A glutamate in a loop of the target, an SseB-like type III secretion system protein from Micrococcales, sits among the CDR1 and CDR2 residues of a nanobody binder. Nearby lie an arginine-bearing loop and a hydrophobic patch. No experiment backs the structures or outcomes described here; all are predictions.

Target sequence: MEGTEIAADDAAFRSDSLASALEAQDTVAVALALRNDGVIVPLLDVEGPVQVRVFRRGDADKYMLLLFSSAATYVTMVPEESDHRVLKYDAATLLEFLQQNVGVLEAVWFDVAGPHAMQAAPEDVIAALELPRAE

Starting nanobody: QVQLVESGGGLVQPGGSLRLSCAASGFTLGSFYNYWVRQAPGKGPEWLSHMAPKSGDTKYTDSVKGRFTISRDNAKNTLYLQMNSLKPDDTAVYYCVAIGVDEDSYFYWGQGTQVTVSS

Modelled complex:
Amino acid sequence: MEGTEIAADDAAFRSDSLASALEAQDTVAVALALRNDGVIVPLLDVEGPVQVRVFRRGDADKYMLLLFSSAATYVTMVPEESDHRVLKYDAATLLEFLQQNVGVLEAVWFDVAGPHAMQAAPEDVIAALELPRAE
Amino acid sequence: QVQLVESGGGLVQPGGSLRLSCAASGFTLGSFYNYWVRQAPGKGPEWLSHMAPKSGDTKYTDSVKGRFTISRDNAKNTLYLQMNSLKPDDTAVYYCVAIGVDEDSYFYWGQGTQVTVSS
């Protein structure tokens, strides 16, 4: 498969701490993984500026943000696409994206196609990312 | 309007079988990735199986592999989940999900159908 931008086994495109937190279904551990590591964000396969792939739900005016613990869990969701463009967002980048888009986001999903999916309200993810670190 | 409607859930004894249906309207189901997802009380959602649009290839999570079979009838625009050898741990609400990633991206999620496995 030529032209694929995904390195499914590439360590730069996964968060083992997020995957472990999701397996445990531990929301505090998920927040810590997002704050201290990152999350895989799917991109549109278009020319021009990088754009995050968000998902419309029917005729709603709101969107779902699907996030992943690895490029591999995104590939598992949509394995037949010729290109699986992703980026790894750190906490600051994810927070900025969520704050800019909270008015149109209905929900955030982590690893929606498995192995250990979790749903969150965008406002809750924002709040978790804004918490002060323990002194 | 786009709609996914699950049916076929109910109460069944351990070791029994059920066949779930998911009727789609407003879009062509076979052009999307199709999934069965379940959610047990107090647990997060669990992806079970999917069917890819182009190849029709199927995948299953280990906990259901060999017991559950996903299939699709394109003429009826309907997805199915045949569930055999049911266990109490299979008790959940079962959802049909369709994901499209063509020019736009779509995520459709049905209302769910309850499956209860109890003696």

Numbering runs sequentially along each chain, without an antibody scheme. That glutamate is target E80. Binder Y33 lies along target V78 to E81, binder I99 meets target F55 and M77, and the CDR3 backbone pairs with that of target R56. Each step edits the parent, the best design so far, and its edits carry forward only if they improve on it.

What does H50T/A52S do in CDR2?

Predicted binding is improved, and both edits enter the parent. Binder H50 only grazes target T76 and P79, and threonine makes no lasting contact. S52 rests against target E80, as alanine did. Shedding a little-used ring or putting a hydroxyl near the acid may help, but the contacts do not settle it.

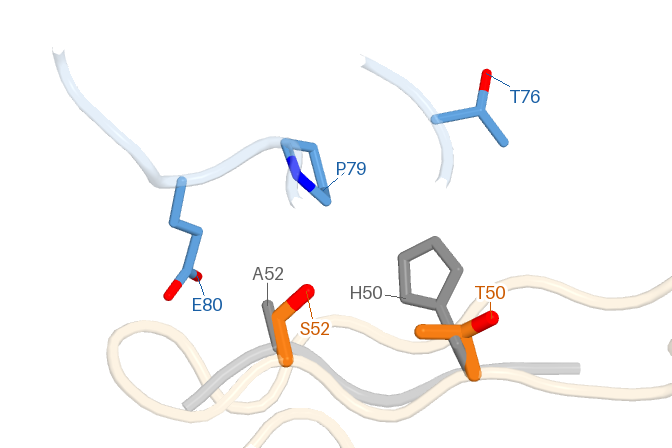
A52S and H50T near target T76, P79 and E80, with old side chains gray, new ones orange and target residues blue. These views use one predicted model apiece and draw its polar contacts as dashes; the text goes by what most predictions agree on, which may be fewer bonds.

How does CDR3 take D104E/S105N/F107L?

This design is predicted to bind worse. Binder position 104 stays clear of the target, and N105 keeps the serine's contacts. Leucine at 107 still touches target F55, M64 and L66 but loses the phenylalanine's reach to target W109 and V112. A less well filled hydrophobic patch is the likeliest cause.

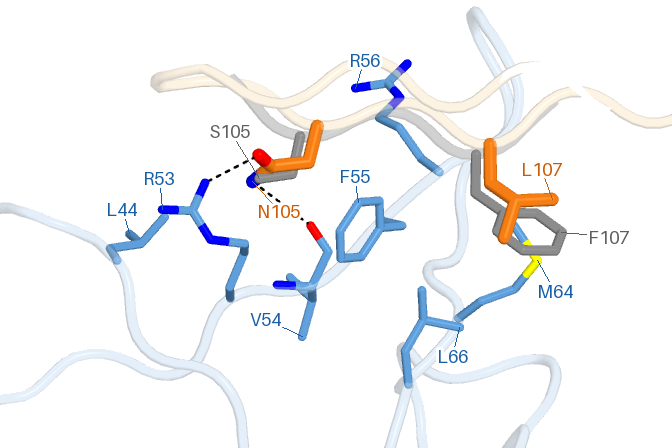
F107L and S105N with target R53, F55, R56, M64 and L66.

What about Y33F/S52N/V101A, spanning all three CDRs?

Predicted affinity decreases sharply, and the model cannot place the binder reliably. In the parent, binder Y33 hydrogen-bonds to the backbone of target E80 and to E81, and phenylalanine lacks the hydroxyl for this. Alanine also shortens binder V101, which touches target F55, V78 and E81, while asparagine adds bulk beside target E80. Any of these could contribute.

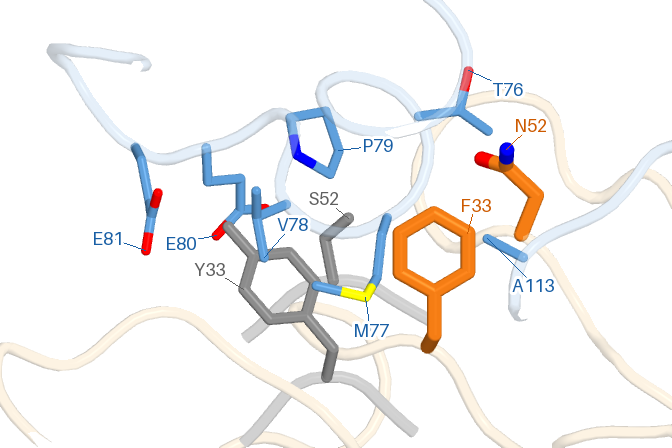
Y33F and S52N beside the target stretch from T76 to E81.

What happens with D102G alone?

The edit is computed to be favorable and is kept. The CDR3 aspartate only brushes target R53, whereas glycine hydrogen-bonds to it through the backbone. Binder V101 shifts from target F55 to R53. Glycine's flexibility probably lets the loop settle against the arginine.

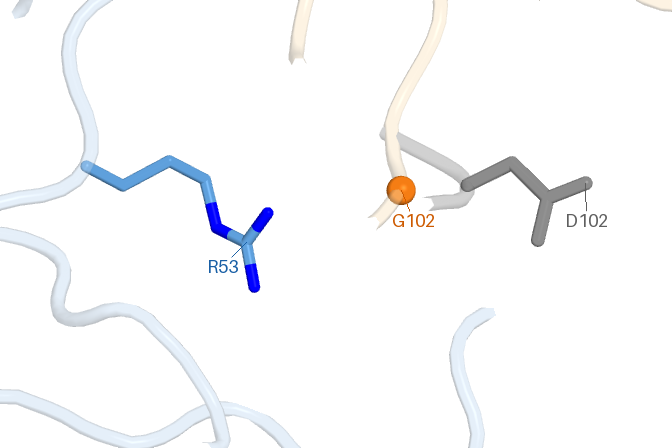
D102G next to target R53.

How does D104E/Y106R/F107I fare?

It is much less likely to bind, by the model. Binder E104 just skims target R53, and R106 forms a salt bridge with target D59 while nearing the like charge of target R56. Isoleucine at 107 loses target L66, W109 and V112, and binder V101 leaves target R53, V78 and E81. The branched side chain may fill the patch poorly and displace the loop.

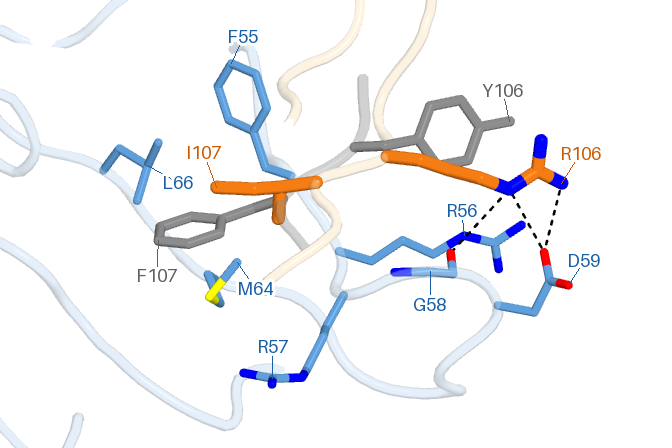
F107I and Y106R with target F55 to D59, M64 and L66.

What follows from S105F/Y106Q?

Predicted binding is greatly reduced, with no dependable arrangement of the complex. In the parent, binder S105 hydrogen-bonds to target R53 and pairs backbones with target R56, against which binder Y106 lies. Phenylalanine has no hydroxyl and may crowd this pairing, though losing the tyrosine ring could matter too.

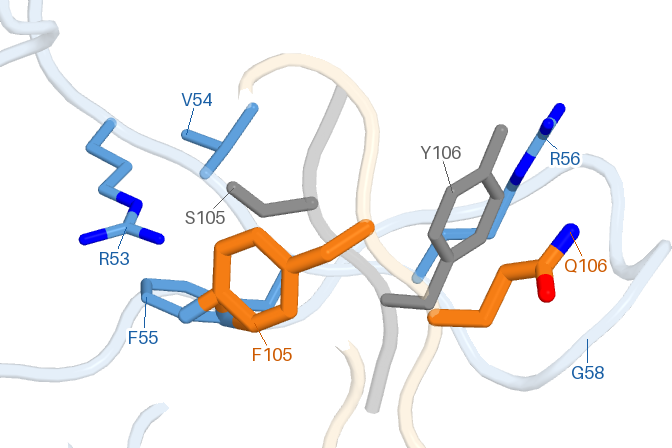
S105F and Y106Q near target R53 to R56 and G58.

And S55T/G100N/Y106R?

Predicted affinity increases, so all three edits join the parent. Binder T55 keeps the serine's hydrogen bonds to target E80 and adds close contact, plausibly through its methyl group. N100, like glycine, hardly meets target F55. R106 lies against target R56 despite their like charges, and binder D104 now forms a salt bridge with R56. Binder Y35 and W47 also gain contact with target A113 and W109, respectively. No single edit can be credited.

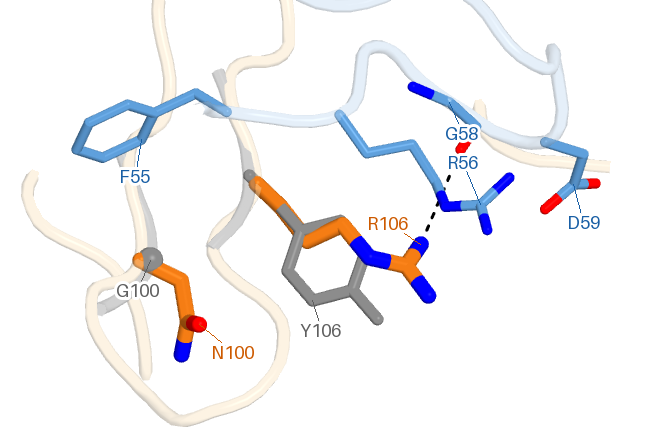
Y106R and G100N with target F55, R56, G58 and D59.

What comes of Y33R/V101Y/R106D?

The step is computed to be strongly unfavorable. Binder R33 forms a salt bridge with target E80, and D106 with target R56, but Y33's hydrogen bonds and broad ring contact are gone. Y101 reaches target F55 and M77 and leaves E81. Binder Y35 and K54 lose their hydrogen bonds to target M77 and E80, respectively. Charge pairing apparently cannot replace that close fit.

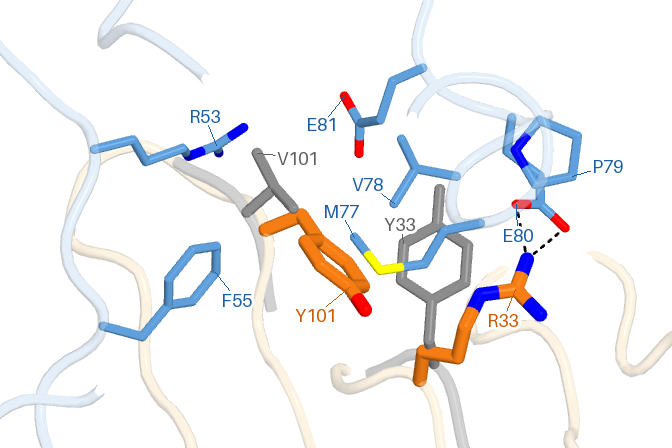
Y33R and V101Y among target R53, F55 and M77 to E81.

How does CDR1 respond to Y33E/Y35R?

The design is predicted to bind far worse, and its placement is uncertain. Both binder tyrosines normally hydrogen-bond to target backbone, Y33 at E80 and E81, and Y35 at M77. Glutamate would probably be repelled by the acidic loop, while arginine would bring charge to a largely nonpolar spot.

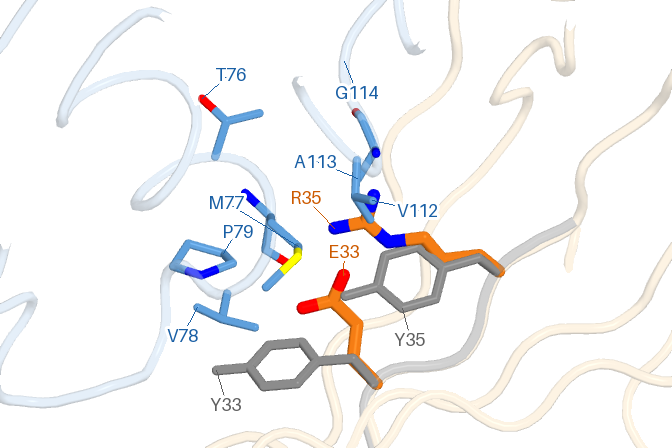
Y33E and Y35R, overlaid on the parent's pose, near target T76 to P79 and V112 to G114.

What is the effect of Y35W/R106W?

Predicted affinity falls steeply. Binder W35 touches target M77, V112 and A113 but lacks the tyrosine's hydrogen bond to the M77 backbone. W106 lies against target R56, as arginine did. Binder W47 and F107 both lose target W109, suggesting that added bulk disturbs the hydrophobic patch.

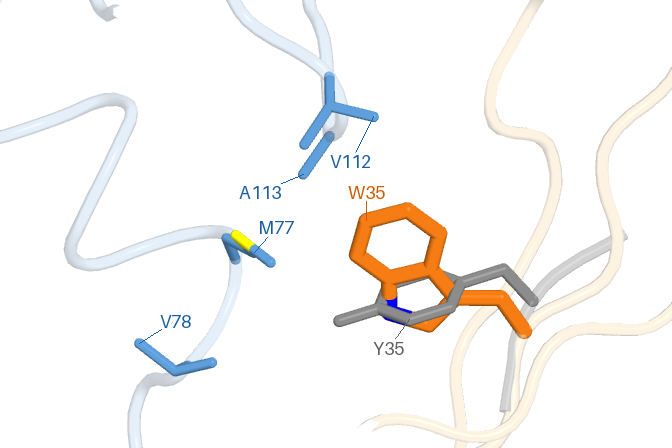
Y35W with target M77, V78, V112 and A113.

Where does I99R/R106S lead?

Binding becomes far less likely by the model, which settles on no convincing complex. Binder I99 normally nestles against target F55 and M77, where a long, charged arginine is probably hard to bury. Serine at 106 also offers less surface to target R56, so the cause is not isolated.

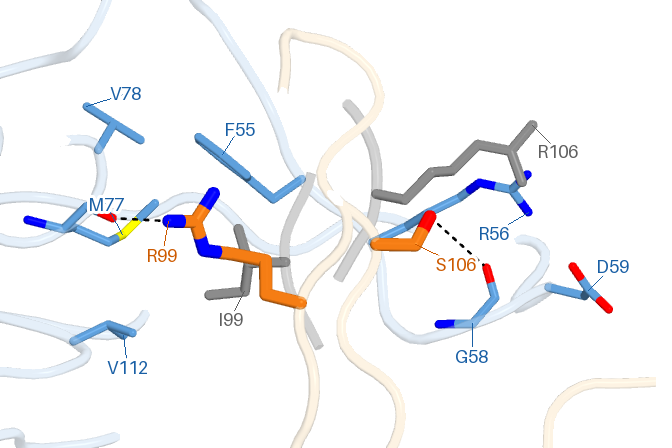
I99R and R106S near target F55, R56, D59, M77 and V112.

What does N100G/F107M change?

Predicted binding is markedly reduced. Binder G100 gains a backbone hydrogen bond to target R53, but methionine at 107 loses target L66, W109 and V112. Binder V101 again leaves target R53, V78 and E81. Since earlier parents carry G100, the lost aromatic ring is the stronger suspect.

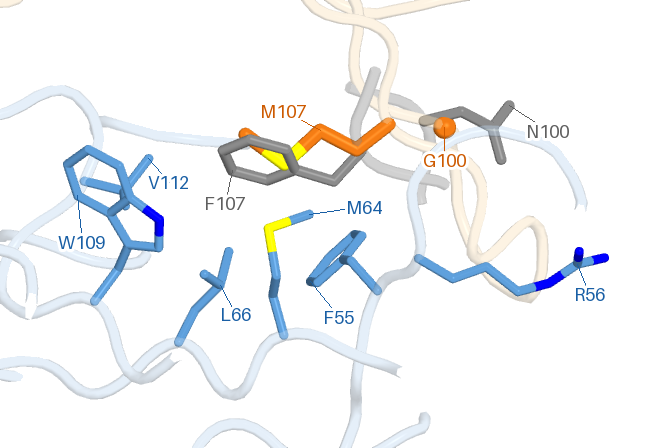
F107M and N100G with target F55, R56, M64, L66, W109 and V112.

What about Y108N, at the end of CDR3?

Predicted binding is essentially unchanged, and the parent keeps its tyrosine. That ring lies against target R57 and G58, whereas asparagine hydrogen-bonds to the G58 backbone. The two interactions seem to be worth about the same.

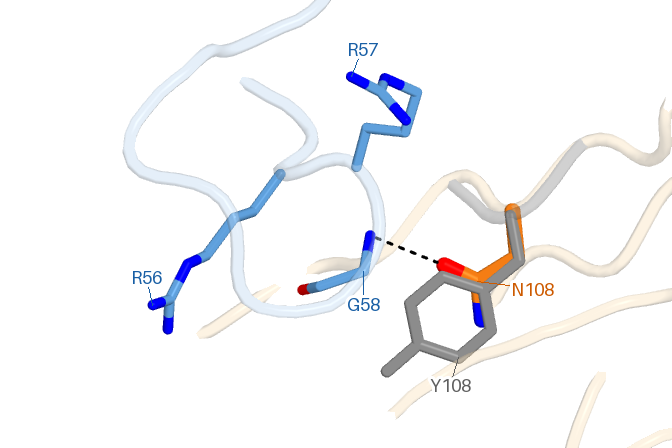
Y108N beside target R56, R57 and G58.

How does CDR2 take S52R?

This single edit is computed to be highly unfavorable, leaving the binder without a reliable position. Binder S52 sits against target E80, so an opposite charge might seem attractive. Arginine is probably too large for a spot that accommodates alanine or serine.

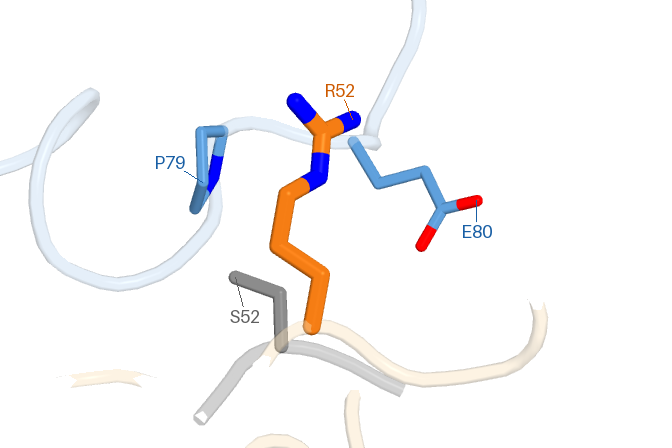
S52R next to target P79 and E80.

What does Y35W do by itself?

It is predicted to bind much worse, so this edit suffices for a large loss without R106W. Tryptophan again trades the hydrogen bond to target M77 for nonpolar contact, and binder W47 and F107 again lose target W109. Binder R106 gains a salt bridge with target D59, while binder D104 loses its bridge to target R56. Tyrosine's size and hydroxyl both appear to suit this spot.

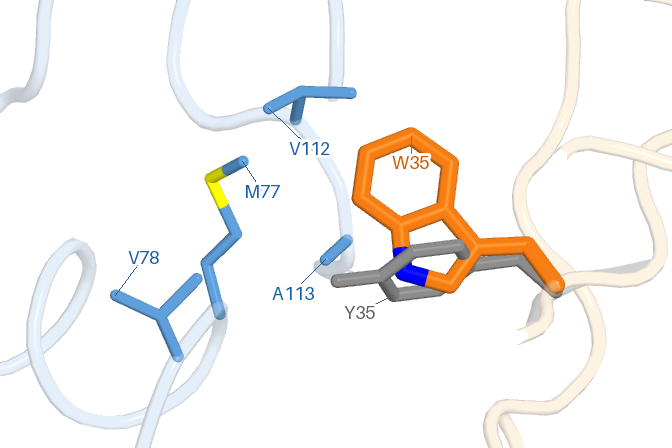
Y35W alongside target M77, V78, V112 and A113.

How does Y33R/V101Y/R106G fare?

Predicted affinity decreases heavily, and no trustworthy complex emerges. The edits remove binder Y33's hold on target V78 to E81, enlarge binder V101 beside it, and strip away the side chain lying against target R56. Y33R/V101Y fares badly with either aspartate or glycine at 106, which casts suspicion on that pair, although both designs also lose R106.

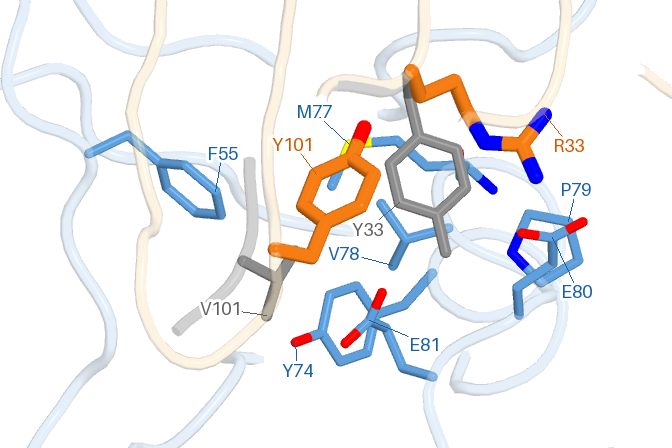
V101Y and Y33R, overlaid on the parent's pose, near target F55, Y74 and M77 to E81.

Which design comes out best overall?

It carries H50T/A52S/S55T/G100N/D102G/Y106R and is predicted to bind far better than the start, with a confidently modelled interface.

Its sequence: QVQLVESGGGLVQPGGSLRLSCAASGFTLGSFYNYWVRQAPGKGPEWLSTMSPKTGDTKYTDSVKGRFTISRDNAKNTLYLQMNSLKPDDTAVYYCVAINVGEDSRFYWGQGTQVTVSS

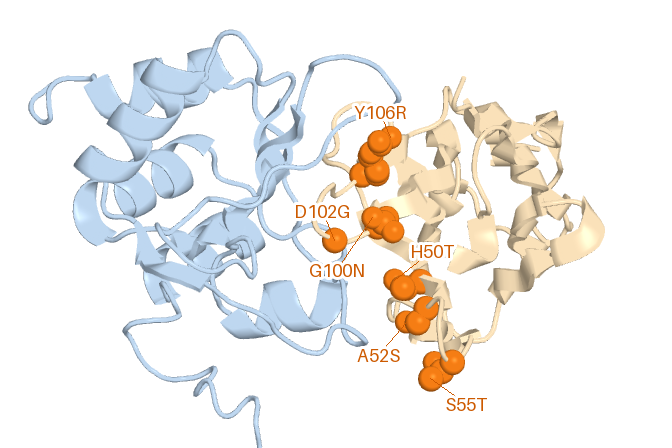
The whole final complex, with the target pale blue, the binder pale orange and side chains that differ from the start as orange spheres.

What does this target want from a binder?

The predictions favor tyrosines at binder positions 33 and 35, hydrogen-bonding to the target's M77 to E81 stretch, and small residues such as S52 and T55 around target E80. On the hydrophobic patch they favor binder F107, which spans target F55, M64, L66, W109 and V112, supported by binder I99 and framework W47. Along the arginine-bearing loop, they favor a flexible binder G102 by target R53, a compact V101, and a small polar residue at 105 whose backbone pairs with target R56. Binder position 108 accepts tyrosine or asparagine.

They disfavor tryptophan at binder position 35 and arginine at 52. With less certainty, because the edits come in groups, they also disfavor replacing Y33, putting charge at 99, adding bulk at 101 or 105, or making 107 aliphatic. In these models, new salt bridges do not make up for losing the aromatic residues' close fit and hydrogen bonds.